Variants of a minibinder against an Actinopolyspora MarR family regulator

The target, a DNA-binding MarR family transcriptional regulator from Actinopolyspora: MTGTANVPDGVETSARRWREQRPDLDVSPLAVTGGLATASRRIEERLRVVLNEHGLNGWEFDVLATLRTNGEPYEMCPGTIGGHLSVSNSTMTNRINRLESSGLVERHFSPQNRRIIIVRLTERGFEVADRAMSSYLAESKNAIGALSSAEVDQLCGLLRKLNAGVPTTAD

The starting design, a 65-residue minibinder: MFSEFSLLFHALQDRFREQGGDPEIYEEHFNELGRIVNRVRKERGVDAAIRVFEELAERFLRENR

Backbone model:
């Protein structure tokens, strides 16, 4: 019983089956890569449910939060938003169209260059972003609530190492 | 919201404010930077896009002191 005995772990089951078919392979990395993928999906689902209670999906919240944290008057050009969110210009245009149709953002022409569109939070978009962020943070805290503060610190350190990569000293 | 480019863009805007700039007035420059970085990321990958961002950001800060 290796800590997965209470709930069938699809990652551990898959690793065991691969080990049976290919005993020459070291499948131990699957525990980490599969475990991270599983945890990420579960947390994302919890946060998606919370955002949906505010009428938002994930990318809607991302755009609103980007504008909200930019400071008053809570506006950006589409390319700046796309840079923040790693979203292509064409996708961002479609997303802004949908947010405007929902009354959460509005477009203005730049006073400096009338060919440039600036996107701004509406009063409604500002209120939705603030309420959603509060709920998002509360649920984020709940989602990691099984971990002690020491375990959270350790996990943050490990995730930081994984996201930065392991420096190579030689091939 | 948690992308490394969001953190980089926020840091650039903060540094510009610290030197007396108004990012809102210069939003067109940030718009173009976003377009360039996204193109480089798509064509040459994340690491190249970060290097291009850093180079253009330092030039922007220097030229707009």

The site centred on the target's helical stretch from Pro78 to Leu85 and its flanking loops. The binder's first helix lay against target His84, its second ran from target Cys77 to Val87, and its N-terminal loop reached target Phe61, Met133 and Tyr136. All structures and binding effects here were predicted by computation, not measured. Each candidate was made from, and compared with, the baseline, meaning the best design up to that point.

N38F was predicted to be strongly unfavorable for binding. In the binder's second helix, Asn38 had hydrogen-bonded to the backbone of target Gly82 and Val87; with phenylalanine, no reliable complex emerged. A bulky ring unable to make those bonds probably suited the exposed backbone poorly.

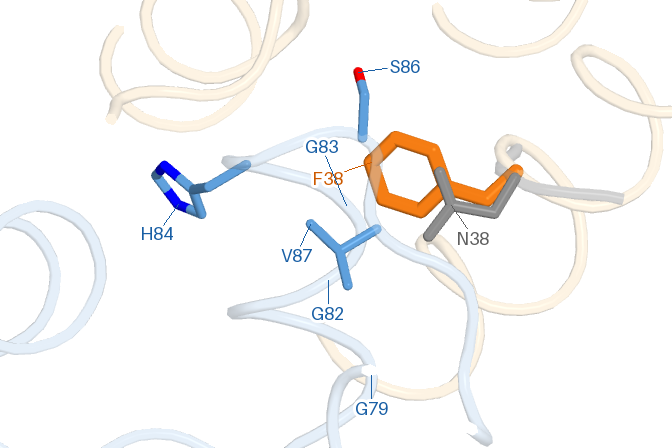
N38F laid onto the baseline pose, with the old side chain gray, the new one orange and target residues, including Gly82 and Val87, blue. Here and below, any dashes link polar atoms that lie close in one sampled model; some don't hold up in repeat predictions, and the text doesn't count them.

With I25A, predicted binding went down sharply. Binder Ile25, in the second helix, had no persistent target contact, yet the alanine candidate could not be placed with confidence. The contacts did not explain this, though isoleucine may have supported the binder's own fold.

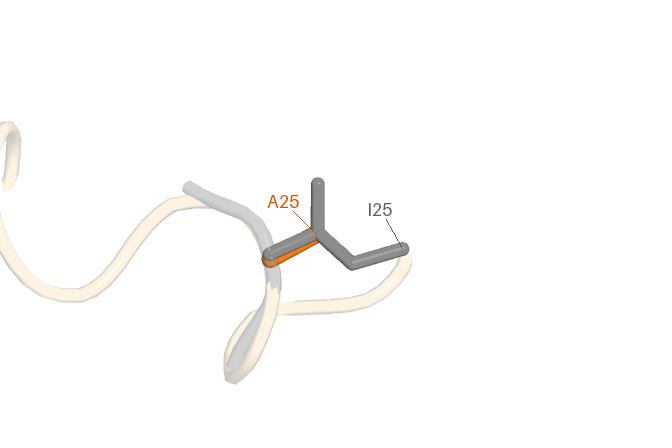
I25A laid onto the baseline pose, with no target residue near enough to draw.

For R17L, the computed result was a large loss relative to the baseline. Arg17, in the binder's first helix, had made no lasting contact with the target, and leucine left the binding mode uncertain. Any role for the lost positive charge was not apparent from the contacts.

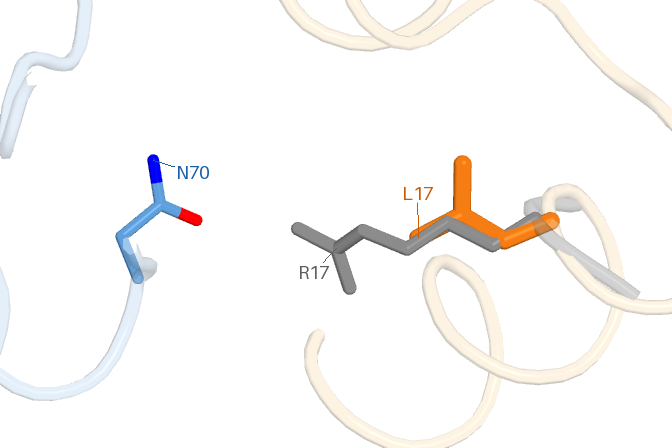
R17L superimposed on the baseline pose, beside target Asn70.

M1W greatly weakened the modelled interaction. The binder's N-terminal Met1 had nestled against target Phe61, Met133 and Tyr136, whereas tryptophan gave no dependable pose. Flexible methionine can adapt to a hydrophobic patch, and the rigid indole may have been too large for this one.

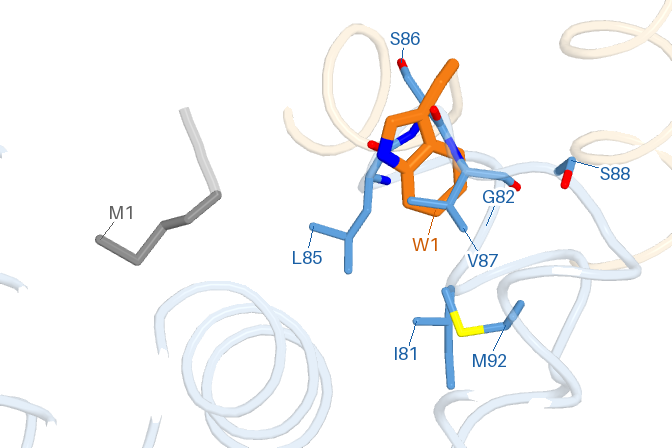
M1W laid onto the baseline pose, with target residues including Ile81, Leu85, Val87 and Met92.

The candidate containing E27M was predicted to bind more tightly and became the baseline. In the binder's second helix, Glu27 had touched target Met76 and Cys77 and hydrogen-bonded to Thr80 and the Cys77 backbone. Methionine gave up those bonds and rested against target Glu75, Cys77 and Ile118, while the backbone of binder Met1 gained a hydrogen bond to target Asp62. A nonpolar chain plausibly suited the cysteine and isoleucine better, and it removed a negative charge near target Glu75.

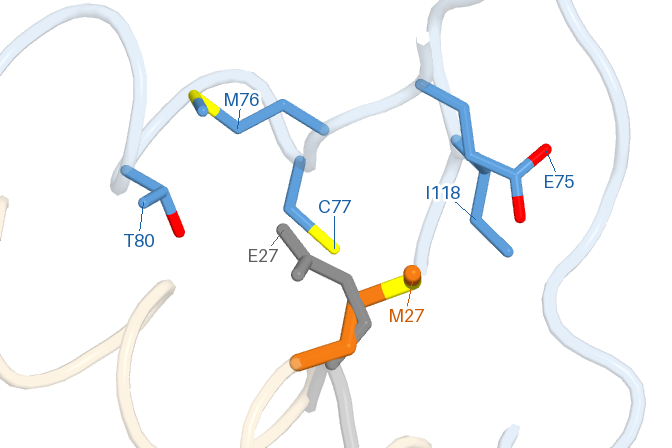
E27M with target Glu75, Met76, Cys77, Thr80 and Ile118.

In mutant F5E, predicted binding was greatly diminished. Phe5, in the binder's first helix, had only grazed target Gly83, His84 and Ser86, but glutamate yielded no trustworthy complex. Such light contacts hardly explained the loss; placing a charge where a ring had sheltered the interface may have contributed.

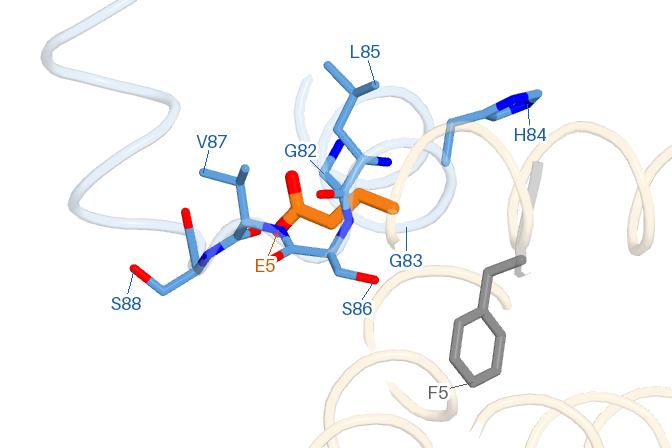
F5E overlaid on the baseline pose, with target residues Gly82 through Ser88.

F9L came out as strongly unfavorable in the prediction. Binder Phe9, a turn further along the first helix, had covered target Thr80, Gly83 and His84, and leucine left the binder without a settled position. Hydrophobicity alone seemed insufficient, perhaps because a flat ring fits better over the shallow surface at a glycine.

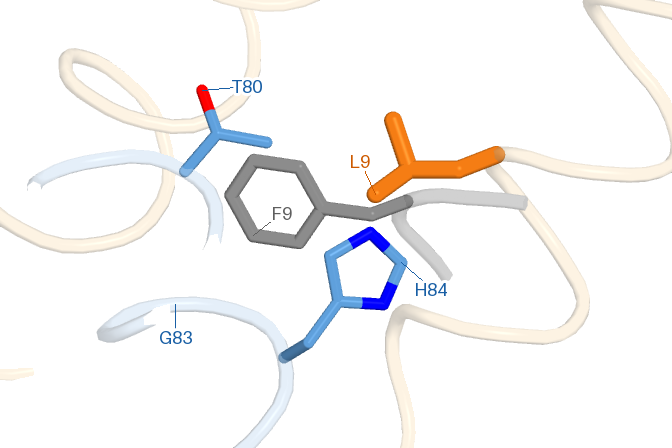
F9L with target Thr80, Gly83 and His84.

With L7Y, expected binding fell steeply. Leu7, in the binder's first helix, had not consistently touched the target, and the tyrosine candidate had no reliable placement. No lost contact accounted for this, although a larger, more polar side chain could have disturbed packing within the binder.

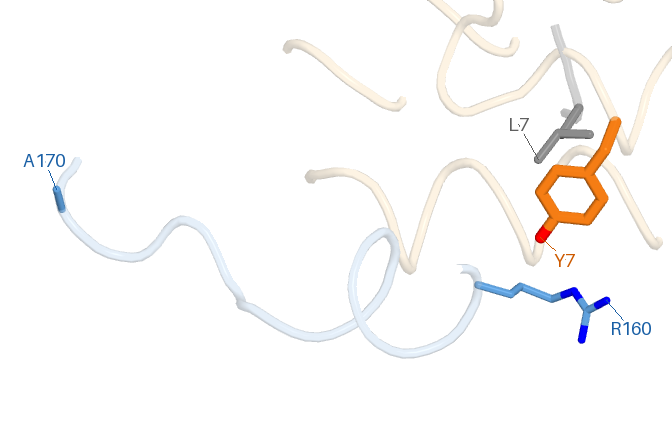
L7Y with target Arg160 and Ala170.

For N31Y, modelled binding showed a large loss against the baseline. Asn31, in the binder's second helix, had leaned on target Cys77 and hydrogen-bonded to the Gly79 backbone, while its own backbone bonded to target Thr80. Tyrosine produced no convincing complex, suggesting that this close polar fit had little room for a ring.

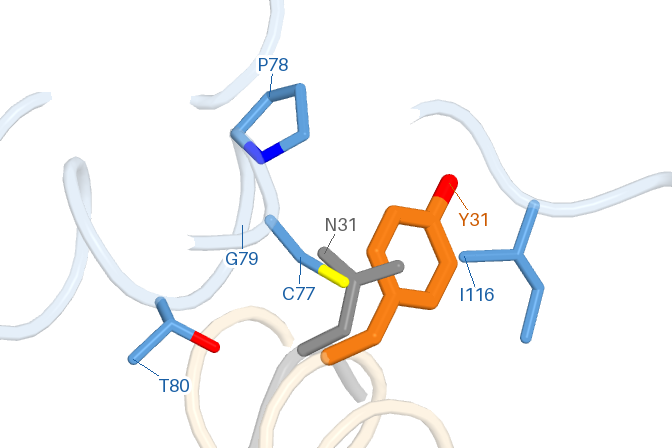
N31Y with target Cys77, Pro78, Gly79, Thr80 and Ile116.

M1P and R35Q together greatly weakened the predicted interaction. Binder Met1 had contacted target Phe61 and Tyr136 and bonded through its backbone to Asp62, while binder Arg35, in the second helix, had rested on target Asn89. The candidate could not be positioned confidently. Proline shortens the side chain's reach and constrains the backbone, but its effect could not be separated from that of the glutamine.

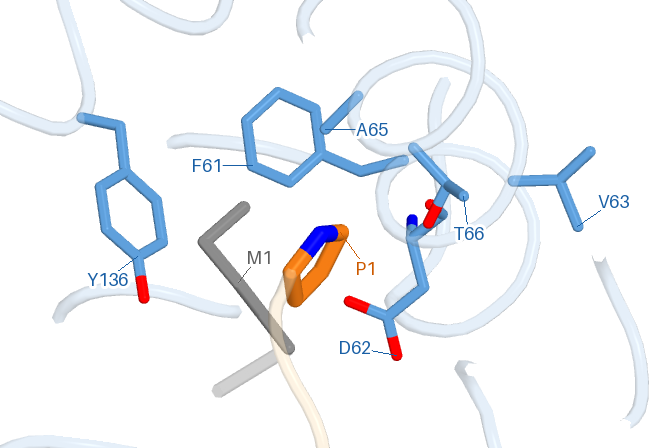
M1P laid onto the baseline pose, with target residues including Phe61, Asp62 and Tyr136.

The sequence containing F2L and N38L was predicted to bind far more loosely. In the binder's N-terminal loop, Phe2 had brushed target Tyr136, and Leu2 instead brushed target Thr66, His84 and Leu85. Binder Leu38 lay against target Gly82, Gly83, Ser86 and Val87 without asparagine's hydrogen bonds, and binder Arg41 lost both its bond and its packing with target Ser86. Nonpolar contact seemed a poor substitute for this polar network, though neither change was tested alone.

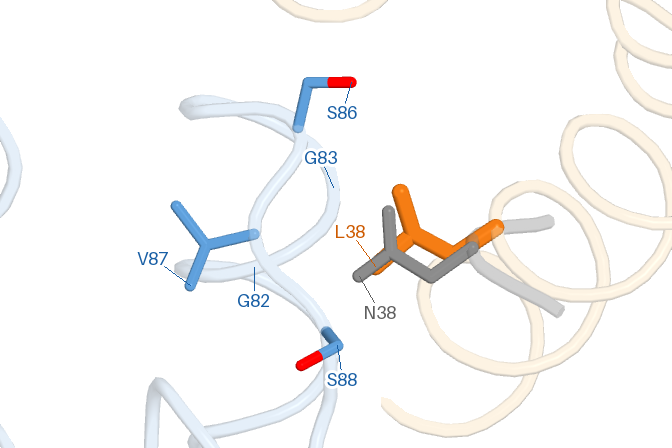
N38L with target Gly82, Gly83, Ser86, Val87 and Ser88.

In the S3T and R35N mutant, predicted binding was enhanced, and both changes joined E27M in the baseline. In the binder's N-terminal loop, Thr3 kept serine's hydrogen bond to the target His84 backbone and added contact with Leu85, presumably through its extra methyl group. Binder Asn35 hydrogen-bonded to target Asn89, which arginine had only rested against. Binder Glu24 also shifted from target Gln112 to Pro73 and the like-charged Glu75. Either change, or both, could have supplied the gain.

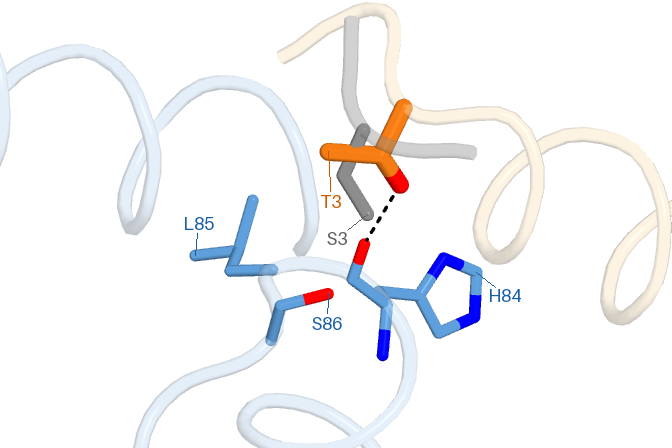
S3T with target His84, Leu85 and Ser86.

S6N with N38W was computed to be strongly unfavorable. Ser6, in the binder's first helix, had touched and hydrogen-bonded to target His84, and binder Asn38 had bonded to the target backbone while contacting Ser86. No dependable pose remained. Both replacements were larger and may have crowded the interface; the result echoed N38F without isolating the tryptophan.

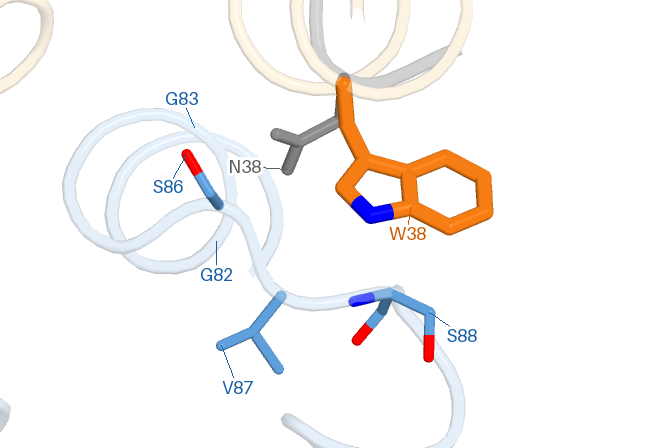
N38W with target Gly82, Gly83, Ser86, Val87 and Ser88.

With H10T and N31Y, predicted binding dropped sharply. His10, in the binder's first helix, had lain against target His84, and binder Asn31 had engaged target Cys77, Gly79 and Thr80. The new complex was too uncertain to interpret. Since N31Y alone had already been very costly, this said little about threonine at position 10.

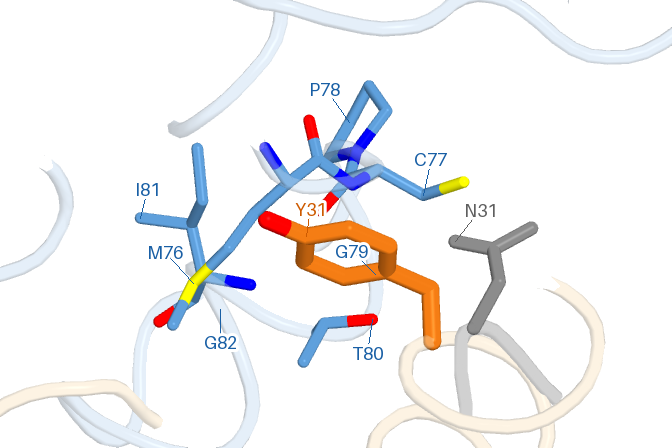
N31Y superimposed on the baseline pose, with target residues Met76 through Gly82.

For N35D, the prediction was a large loss relative to the baseline. Binder Asp35 still hydrogen-bonded to target Asn89, although binder Glu24 lost touch with target Pro73 and Glu75. These modest differences did not explain so large an effect. Because aspartate and asparagine are nearly the same shape, the added negative charge was the likeliest cause.

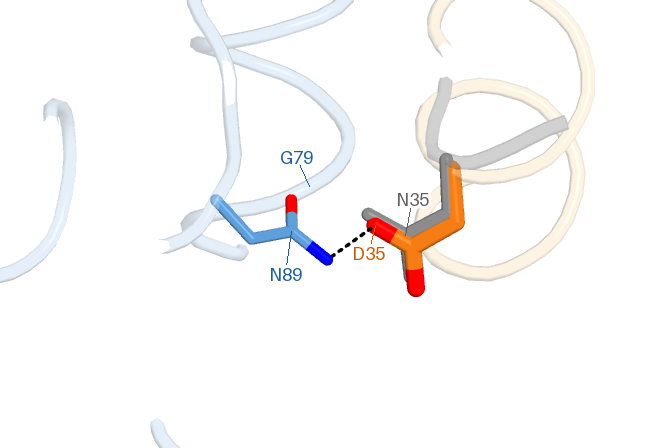
N35D with target Gly79 and Asn89.

F9L combined with G34S greatly weakened the computed interaction. Binder Phe9 had covered target Thr80, Gly83 and His84, while Gly34, in the binder's second helix, had just skimmed target Gly79 and Gly83. The pair gave no reliable arrangement. Even serine might crowd a meeting of glycines, but F9L alone had been enough for a similar loss.

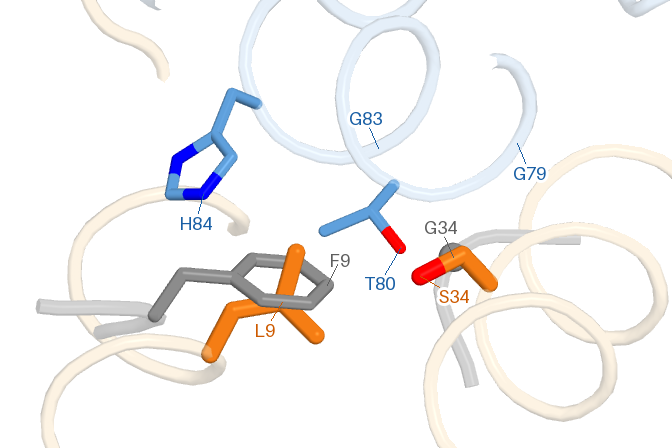
F9L and G34S with target Gly79, Thr80, Gly83 and His84.

The candidate containing F30S was predicted to bind more tightly and was carried forward as the baseline. In the preceding baseline, Phe30 of the binder's second helix had engaged target Thr80 only through a hydrogen bond from its own backbone. Serine kept that bond, added one from its side chain and fitted against the threonine. Binder Glu24 returned from target Pro73 and Glu75 to Gln112, and binder Met27 also left target Glu75. The small hydroxyl probably made a better partner for the threonine than the ring had.

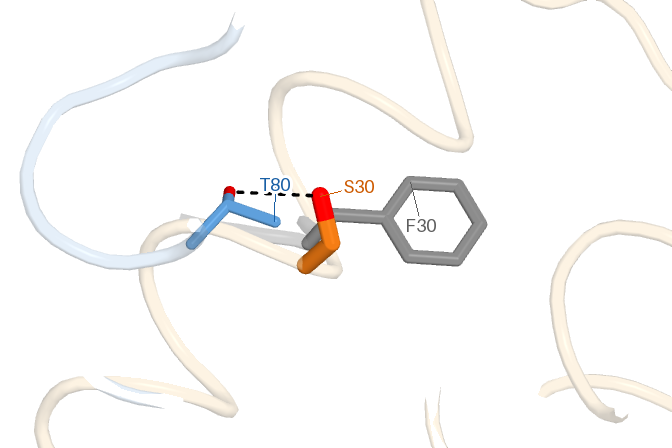
F30S with target Thr80.

In the T3Q and N38H mutant, expected binding was greatly diminished. Binder Gln3 stayed against target Leu85 but hydrogen-bonded to Asp62 in place of the His84 backbone. Binder His38 touched target Val87 and Ser88 without asparagine's bonds to the backbone. Also lost were the bonds from the binder's Ser30 backbone to target Thr80 and from binder Arg41 to the target Ser86 backbone. The larger side chains may have nudged the binder out of register, with each one's share unresolved.

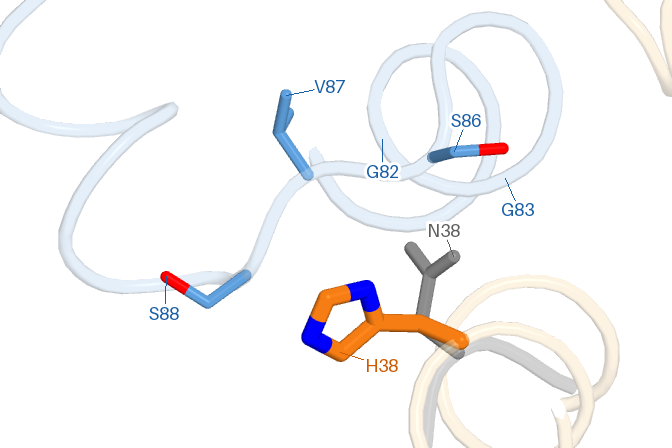
N38H with target Gly82, Gly83, Ser86, Val87 and Ser88.

The best design overall carried S3T, E27M, F30S and R35N. It ranked far above the starting design in predicted binding, and its interface was modelled with confidence.

Its sequence: MFTEFSLLFHALQDRFREQGGDPEIYMEHSNELGNIVNRVRKERGVDAAIRVFEELAERFLRENR

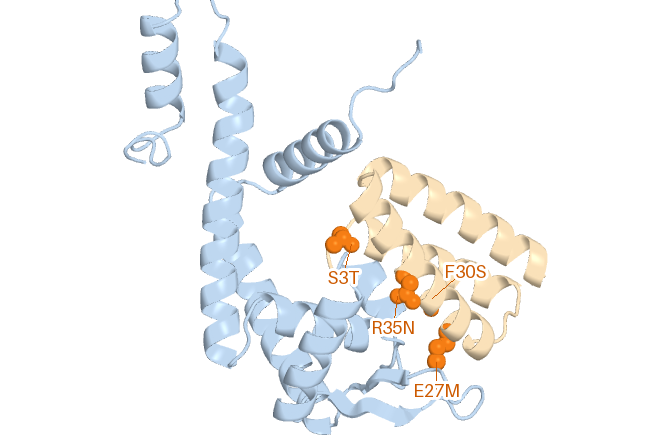
The whole final complex, with the target pale blue, the binder pale orange and the side chains that differ from the start as orange spheres.

The predictions favored a binder that met the target's Gly79 to Asn89 stretch with compact hydrogen-bonding side chains. Along the binder's second helix, these were Ser30 for target Thr80, Asn31 for the target Gly79 backbone, neutral Asn35 for target Asn89, and Asn38 for the backbone of target Gly82 and Val87, with the longer Arg41 reaching the target Ser86 backbone. Binder Thr3 and Ser6 did similar work at target His84. Support for binder Thr3 and Asn35 over the starting residues came only as a pair.

Around those bonds, the predictions favored well-fitted nonpolar groups on the binder: aromatic Phe9 over target Gly83 and His84, Phe5 nearby, and flexible methionines at position 1, by target Met133, and position 27, by target Cys77 and Ile118. They argued for keeping binder Leu7, Arg17 and Ile25 despite their lack of steady target contact. They disfavored rings at binder positions 31 and 38, tryptophan at 1, leucine at 9, and negative charge at 5 or 35.